Q: How does a binder cover a patch of greasy and aromatic side chains while satisfying the acidic loops around it? That is the problem posed by this site on a surface-adhesin protein E-like domain-containing protein from a Betaproteobacteria bacterium.

The target is: MKRLIPAVLLLAALNAHADFVRYHEDDEMVSYLDAASITRAGSEARMWTIDDYRQTQTDIPNKPYRSVKSYWIFDCVKRLSDVMTALYYIEGMARGESIHAGTVELRQWDPVTPGTVGELAFKAACAKPAAARPAGAKSAGPPRGAQ

The starting nanobody is: QVQLQESGGGLVQAGGSLRLSCAASGGISSNRPMAWFRQAPGKAREFAAGINLLFGLTDYEDSVKGRFTISRDNAKNTMYLQMNSLKPEDTAVYYCAAPDEIALTIGRNTKRYAYWGKGTQVTVSS

A model of the two together, with the target as the first chain:
Amino acid sequence: MKRLIPAVLLLAALNAHADFVRYHEDDEMVSYLDAASITRAGSEARMWTIDDYRQTQTDIPNKPYRSVKSYWIFDCVKRLSDVMTALYYIEGMARGESIHAGTVELRQWDPVTPGTVGELAFKAACAKPAAARPAGAKSAGPPRGAQ
Amino acid sequence: QVQLQESGGGLVQAGGSLRLSCAASGGISSNRPMAWFRQAPGKAREFAAGINLLFGLTDYEDSVKGRFTISRDNAKNTMYLQMNSLKPEDTAVYYCAAPDEIALTIGRNTKRYAYWGKGTQVTVSS
Repeated sequence: MKRLIPAVLLLAALNAHADFVRYHEDDEMVSYLDAASITRAGSEARMWTIDDYRQTQTDIPNKPYRSVKSYWIFDCVKRLSDVMTALYYIEGMARGESIHAGTVELRQWDPVTPGTVGELAFKAACAKPAAARPAGAKSAGPPRGAQ
Repeated sequence: QVQLQESGGGLVQAGGSLRLSCAASGGISSNRPMAWFRQAPGKAREFAAGINLLFGLTDYEDSVKGRFTISRDNAKNTMYLQMNSLKPEDTAVYYCAAPDEIALTIGRNTKRYAYWGKGTQVTVSS
């Protein structure tokens, strides 16, 4: 019996889970984003998320799944979003086998509406790189006096 | 500014058929699921059917399965609900719904949906 395939998959899954941060939760699911996966290029941002369902989902015939891992692209200036890839997993938190996948080749942008769950993901992906420094880090006083 | 507009409701005798339409405007893409919900007098709004053409998915509430067919015409950006073999218990206001921009699955909970039409009345007489 072959034991090597599970070990390789486990290593990849462990790396994928290291940086997922919860950003939303309701009675159907918990949603996570991977802050380390965020990349920025011009006005665009890209980010991985996981939707981790509390119950097995059965809306794909004969392919029950517990989680969906998705790769998103956002336009941070125009406030738009689109999905690039979605991977559906038998187990929670994108563990186990991916049993279904969709990849979107043509951009079909949707607006990011204030007050939605999608806006939470958008804000995380589009946060300015200087978010790691407090906005008030600059001194209110002049630089050193020339003395 | 996503807008959804239902049409096609009306009065029909039991056993009859109706076809509801939901025209979408303002940027909702064919990549996202859409759904029909219905609300009978004095009851909560309930899932009836959902579709996601990108992934070839449809889902139906048990009481309508085999009688209702959901479809979507991406060229017209319009979702349809073909309702056959109608029963008095199908009497309700029917709403079309679309999720926020990151939802990729057909959900049965109203909280999964950020955008709603104003509804169209379907009345099935005995």

A: Structures and outcomes here are all computed, with no laboratory measurement behind them. Numbering runs sequentially along each chain, not by an antibody scheme. The binder's CDR3 lies across target Trp72, Val83 and Tyr53, its CDR2 meets target Ile60 and Gly102, and its CDR1 makes polar contacts with target Asp82, Gln108 and Asp110. Each trial modifies the current lead, initially this design, and is compared with it.

Q: Is the p.Thr105Trp variant's predicted binding stronger or weaker?

A: Much weaker. In CDR3, Thr105 hydrogen-bonds to target Tyr53. With tryptophan, the binder has no reliable placement. The lost hydroxyl, the added bulk or both could be responsible.

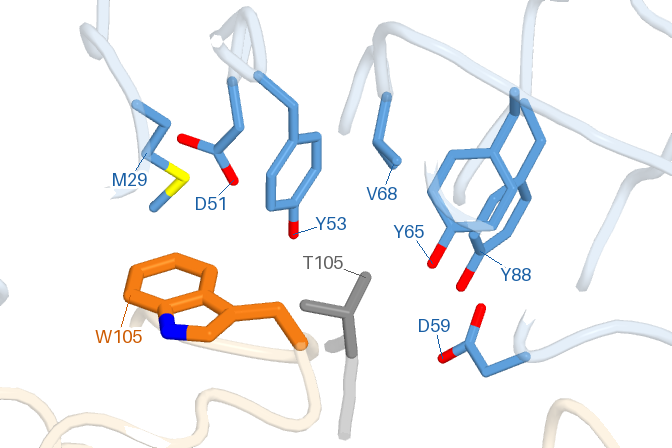
The p.Thr105Trp site near target Tyr53, Tyr65 and Tyr88, with the old side chain gray, the new one orange and target residues blue. Throughout, dashed lines are the polar contacts of just the one model drawn; some don't hold up in repeat predictions, and the text doesn't count them.

Q: Does p.Thr58Ala compromise predicted binding?

A: No, it roughly matches the current lead, which stays. Threonine and alanine at this CDR2 position both only graze target Asp59, so the side chain seems to contribute little.

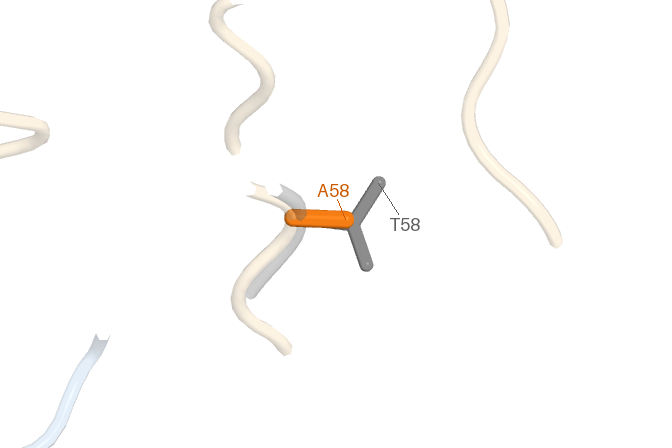
The p.Thr58Ala site, with no target residue near enough to draw.

Q: Does p.Tyr115Gly strengthen the binder's modelled hold?

A: No, it weakens it. Tyr115 in CDR3 rests against target Thr113 and hydrogen-bonds to it. Glycine offers neither ring nor hydroxyl and may loosen the loop, and the resulting pose is uncertain.

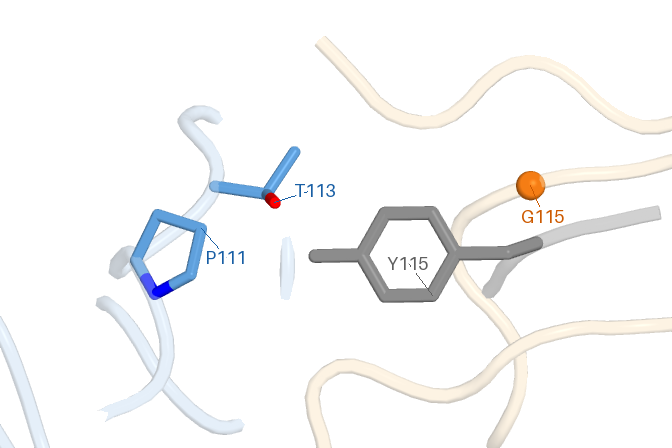
The p.Tyr115Gly site beside target Pro111 and Thr113.

Q: Tell me whether p.Glu101Asp gains or loses predicted affinity.

A: Neither, so the current lead stays. In CDR3, Glu101 touches target Ser81, Val112 and Gly118 and hydrogen-bonds to the Glu119 backbone. The shorter aspartate only brushes Gly118. New contacts may compensate, including backbone hydrogen bonds from binder Phe55 and Thr58 to target His100 and Asp59, respectively.

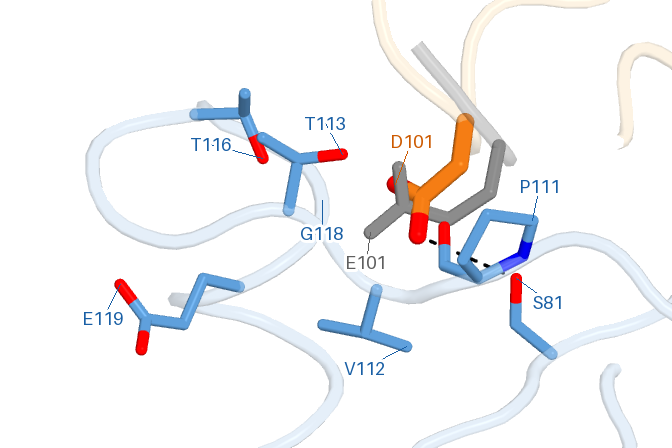
The p.Glu101Asp site near target Ser81, Val112, Gly118 and Glu119.

Q: Rate p.Asp100Tyr/p.Glu101Leu as positive, negative or null for predicted affinity.

A: Negative, most likely. These CDR3 carboxylates accept hydrogen bonds from the target backbone at Val117, Gly118 and Glu119. Tyrosine and leucine suit exposed backbone amides less well, which may explain why no dependable pose emerges. Their separate effects are unknown.

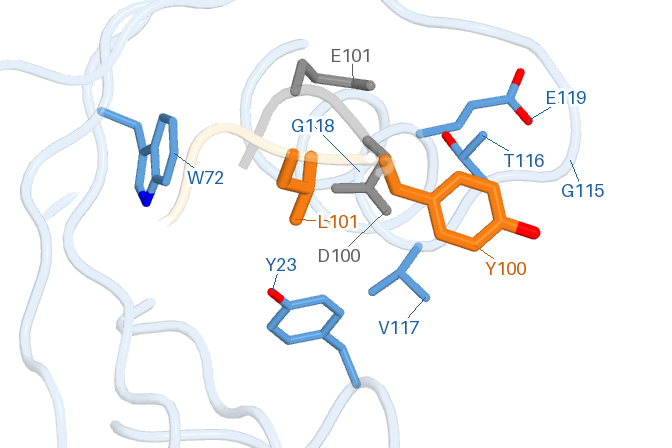
The p.Asp100Tyr/p.Glu101Leu variant laid onto the earlier pose, near target Thr116, Val117, Gly118 and Glu119.

Q: Which word fits the modelled binding of p.Phe55Thr: stronger or weaker?

A: Weaker, by a wide margin. Phe55 in CDR2 lies on target Gly102, where the absence of a side chain leaves room for a flat ring. Threonine probably cannot cover that surface, and the complex cannot be modelled with confidence.

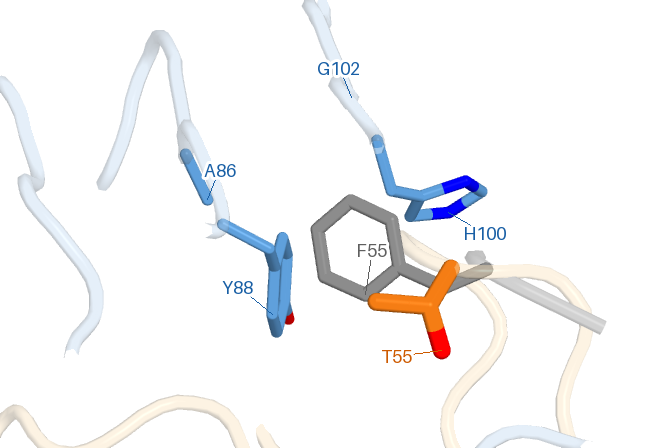
The p.Phe55Thr site near target Ala86, Tyr88, His100 and Gly102.

Q: Does p.Leu104Ile compromise predicted binding?

A: No, it is a large improvement and becomes the current lead. Both isomers at this CDR3 position nestle against target Trp72 and Val83, and isoleucine drops a backbone hydrogen bond to Tyr88. Elsewhere, binder Leu57 gains contact with target Asp59 and binder Arg108 with target Glu28, while other contacts vanish. These exchanges do not explain so large a gain.

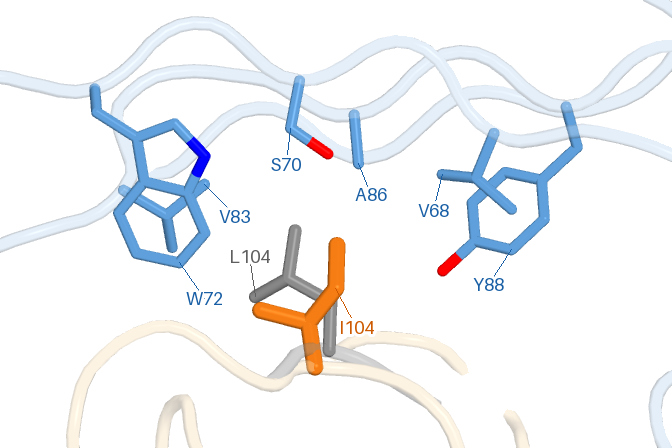
The p.Leu104Ile site among target Val68, Trp72, Val83 and Tyr88.

Q: Does p.Asn31Arg/p.Arg112Phe strengthen the computed grip?

A: Yes, greatly, and both replacements enter the current lead. In CDR1, Asn31's hydrogen bond to target Asp82 becomes a salt bridge. Arg31 also bonds to the target's Leu106 backbone and lies along Gln108, though close to the like-charged Arg107. In CDR3, position 112 trades a salt bridge with target Glu28 for simple packing against it. Arginine's reach and charge plausibly suit Asp82, but the pose shifts too, and neither replacement can be credited alone.

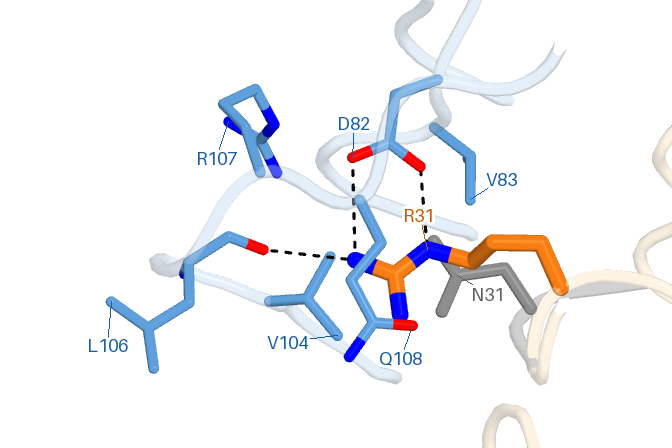
The p.Asn31Arg site near target Asp82, Leu106, Arg107 and Gln108.

Q: Does the p.Ile102Lys variant gain or lose predicted affinity?

A: It loses a great deal. Ile102 in CDR3 fits against target Trp72, Asp82, Val83 and Asp110. Lysine instead pairs with target Asp51 in a shifted pose. The salt bridge apparently cannot repay the lost packing.

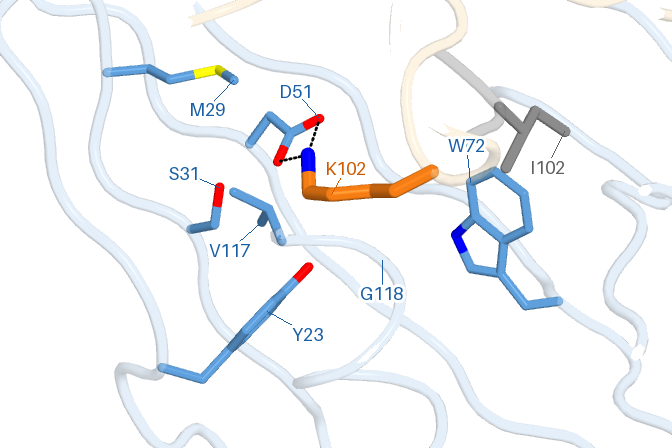
The p.Ile102Lys site, with the old binder laid onto the new pose, near target Asp51 and Trp72.

Q: Rate p.Asn52Leu/p.Leu53Ser/p.Ile104Leu/p.Gly107Ser for predicted affinity: positive, negative or null?

A: Positive, most likely, and all four pass into the current lead. CDR2 positions 52 and 53 have no consistent target contact before or after. The restored Leu104 keeps isoleucine's contacts with target Val68, Trp72, Val83 and Tyr88 and adds Ala86. In CDR3, Ser107 hydrogen-bonds to target Glu28, where glycine made no lasting contact. The credit cannot be divided, and since isoleucine won earlier, the better isomer at 104 may depend on its surroundings.

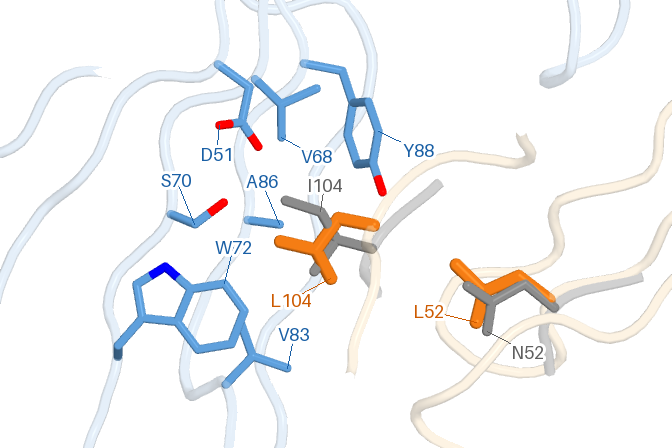
The p.Asn52Leu and p.Ile104Leu sites, with target Val68, Trp72, Val83, Ala86 and Tyr88.

Q: Pick a word for the expected binding of p.Leu57Pro/p.Glu101Phe/p.Leu104Ser/p.Ser107Gln: stronger or weaker?

A: Weaker, and markedly so. In CDR2, Pro57 loses leucine's contact with target Tyr88. Phe101 gives up hydrogen bonds to the target's Val117 and Gly118 backbone. Ser104 bonds to target Ser70 but abandons the hydrophobic cluster around Trp72, and Gln107 swaps target Glu28 for Gln57. Leaving that cluster uncovered is a plausible cost, though it is not isolated.

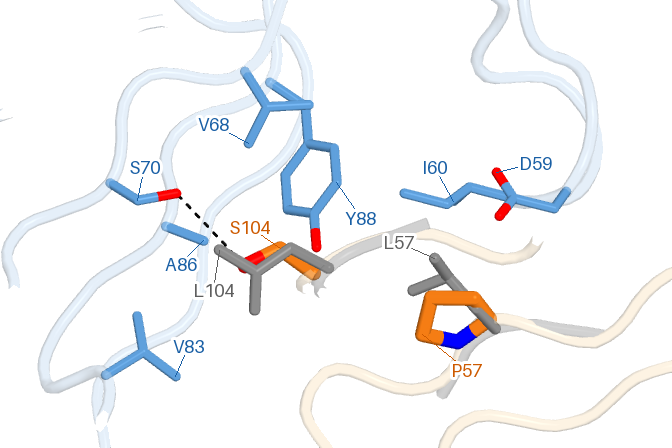
The p.Leu57Pro and p.Leu104Ser sites near target Ile60, Ser70, Val83 and Tyr88.

Q: Does p.Phe55Ile/p.Thr58Leu/p.Asp100Thr/p.Ile102Val compromise modelled binding?

A: Yes, severely. Binder Phe55 now spans target Ala86, Tyr88, Gly102 and Val104, with a backbone bond to His100, whereas isoleucine keeps only Tyr88 and Gly102. Val102 no longer reaches target Asp82. Binder positions 58 and 100 retain their backbone bonds to target Asp59 and Thr113. Losing the ring is a likely contributor, given the threonine result at 55.

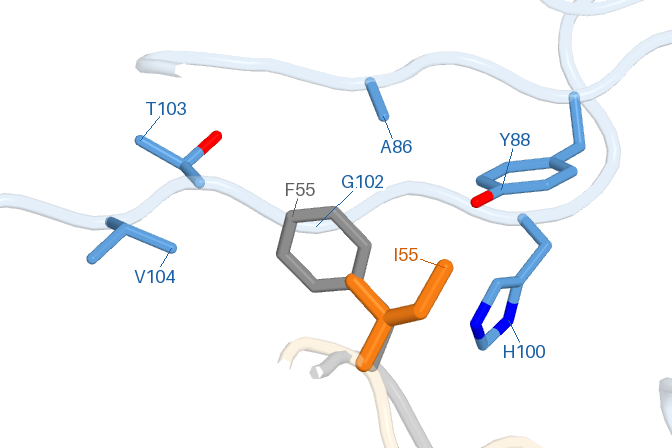
The p.Phe55Ile site near target Ala86, Tyr88, Gly102 and Val104.

Q: Does p.Ile102Leu/p.Ser107Leu tighten the predicted hold?

A: No, it loosens it. Leu102 stays on target Trp72 and Asp110 but exchanges Asp82 for Ser81. Leu107 has no hydroxyl to offer target Glu28 and finds no stable partner. Binder Thr105 also switches its hydrogen bonding from target Tyr53 to Asp59 and Tyr65. Either replacement could be at fault.

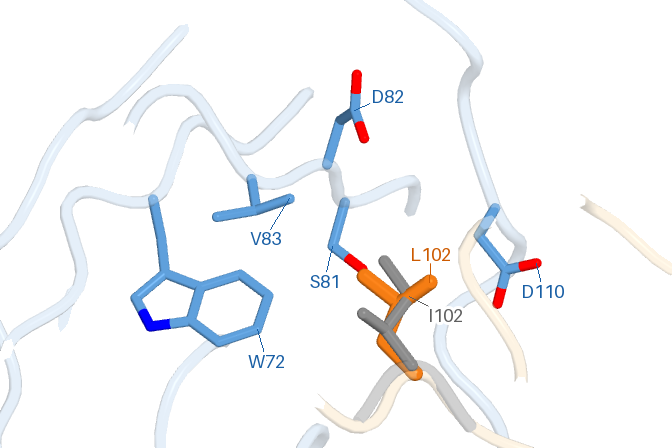
The p.Ile102Leu site near target Trp72, Ser81, Asp82 and Asp110.

Q: Tell me whether p.Asp59Glu gains or loses computed affinity.

A: Neither; it is about unchanged, and the current lead stays. The binder's Asp59, in CDR2, touches the target's Asp59. Glutamate keeps that contact and reaches far enough to hydrogen-bond to target Thr58. The extra bond brings no evident benefit, perhaps because two acids remain neighbors.

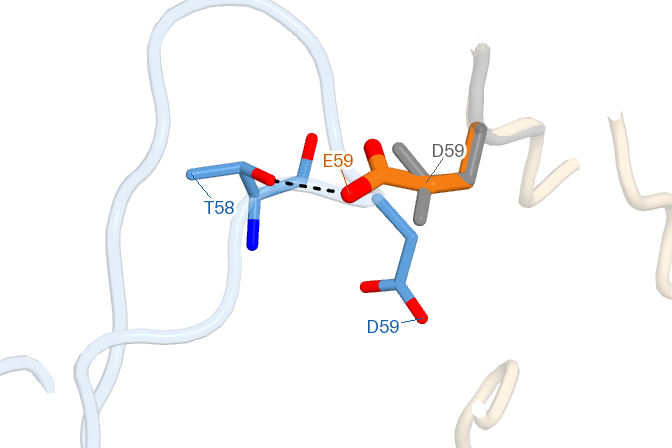
The p.Asp59Glu site beside target Thr58 and Asp59.

Q: Is p.Arg32Phe/p.Leu57Phe positive, negative or null for predicted affinity?

A: Negative, most likely. In CDR1, Arg32's salt bridge with target Asp110 gives way to plain contact with a ring. Phe57 keeps target Ile60 and Tyr88 and trades Asp59 for His100, while binder Phe55 and Thr58 lose their backbone hydrogen bonds. Either the missing charge or crowding in CDR2 could account for the decline.

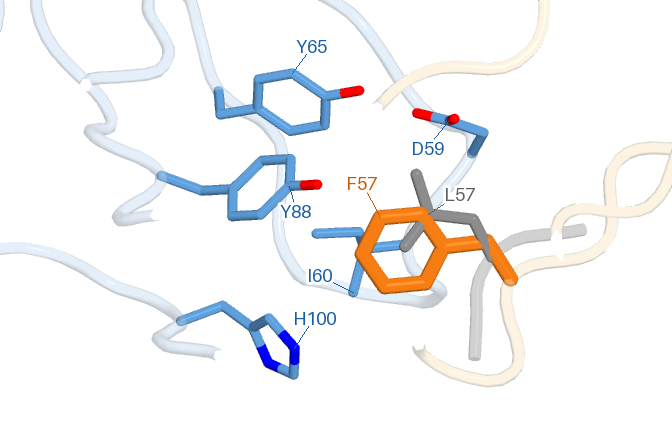
The p.Leu57Phe site near target Asp59, Ile60, Tyr88 and His100.

Q: Is modelled binding stronger or weaker with p.Ser29Lys/p.Phe55Asn/p.Asp100Phe/p.Ser107Lys?

A: Far weaker. In CDR1, Lys29 loses serine's hydrogen bond to target Asp110 and only skims the surface. Asn55 bonds to target Tyr88 but leaves Ala86, Gly102 and Val104. Phe100 keeps a backbone bond to target Thr113, and Lys107 forms a salt bridge with target Glu28. The new polar contacts probably cannot make up for the missing ring at 55, though the other replacements may also hurt.

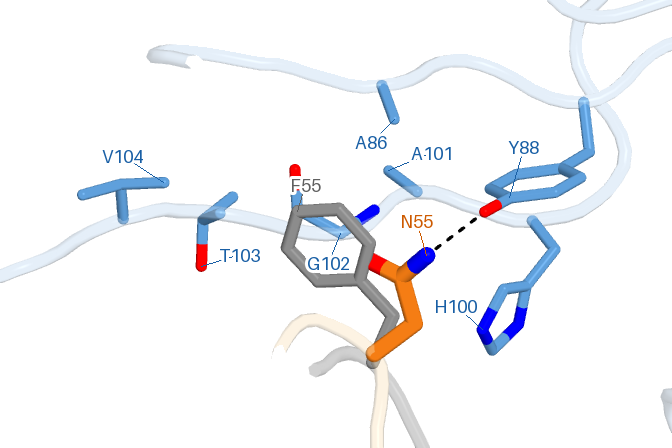
The p.Phe55Asn site near target Ala86, Tyr88, Gly102 and Val104.

Q: Which design comes out best overall?

A: The one carrying p.Asn31Arg/p.Asn52Leu/p.Leu53Ser/p.Gly107Ser/p.Arg112Phe, with leucine back at 104. Its interface is modelled confidently, and its predicted binding is far better than that of the starting design.

Its sequence is: QVQLQESGGGLVQAGGSLRLSCAASGGISSRRPMAWFRQAPGKAREFAAGILSLFGLTDYEDSVKGRFTISRDNAKNTMYLQMNSLKPEDTAVYYCAAPDEIALTISRNTKFYAYWGKGTQVTVSS

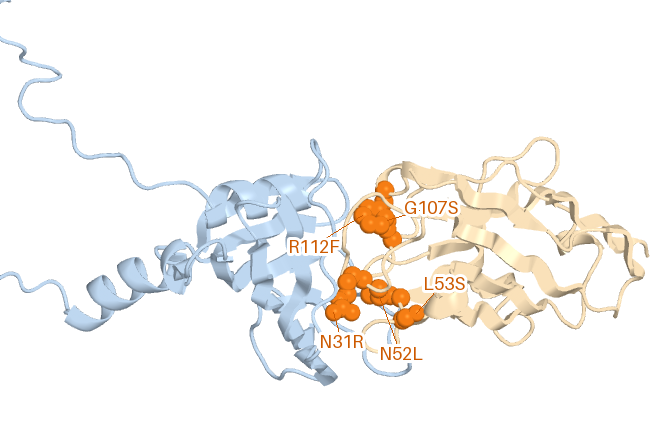
The whole final complex, with the target pale blue, the binder pale orange and side chains that differ from the start as orange spheres.

Q: What does this target want from a binder?

A: The predictions favor a hydrophobic center: phenylalanine at binder position 55 over target Gly102, isoleucine at 102 against target Trp72, and leucine or isoleucine at 104 beside target Trp72 and Val83. Around it they favor Thr105 for target Tyr53 and, judging from the starting design, Tyr115 for target Thr113.

Combined replacements give less certain support to arginines at binder positions 31 and 32 facing target Asp82 and Asp110, Leu57 against target Ile60, Ser107 for target Glu28, and an acid at 101 near the target's Gly118 backbone. Binder positions 58 and 59 tolerate the modest changes tried.

The modelled outcomes argue against losing the ring at 55, putting a bulky aromatic at 105, or trading hydrophobic packing at 102 or 104 for a new salt bridge or hydrogen bond.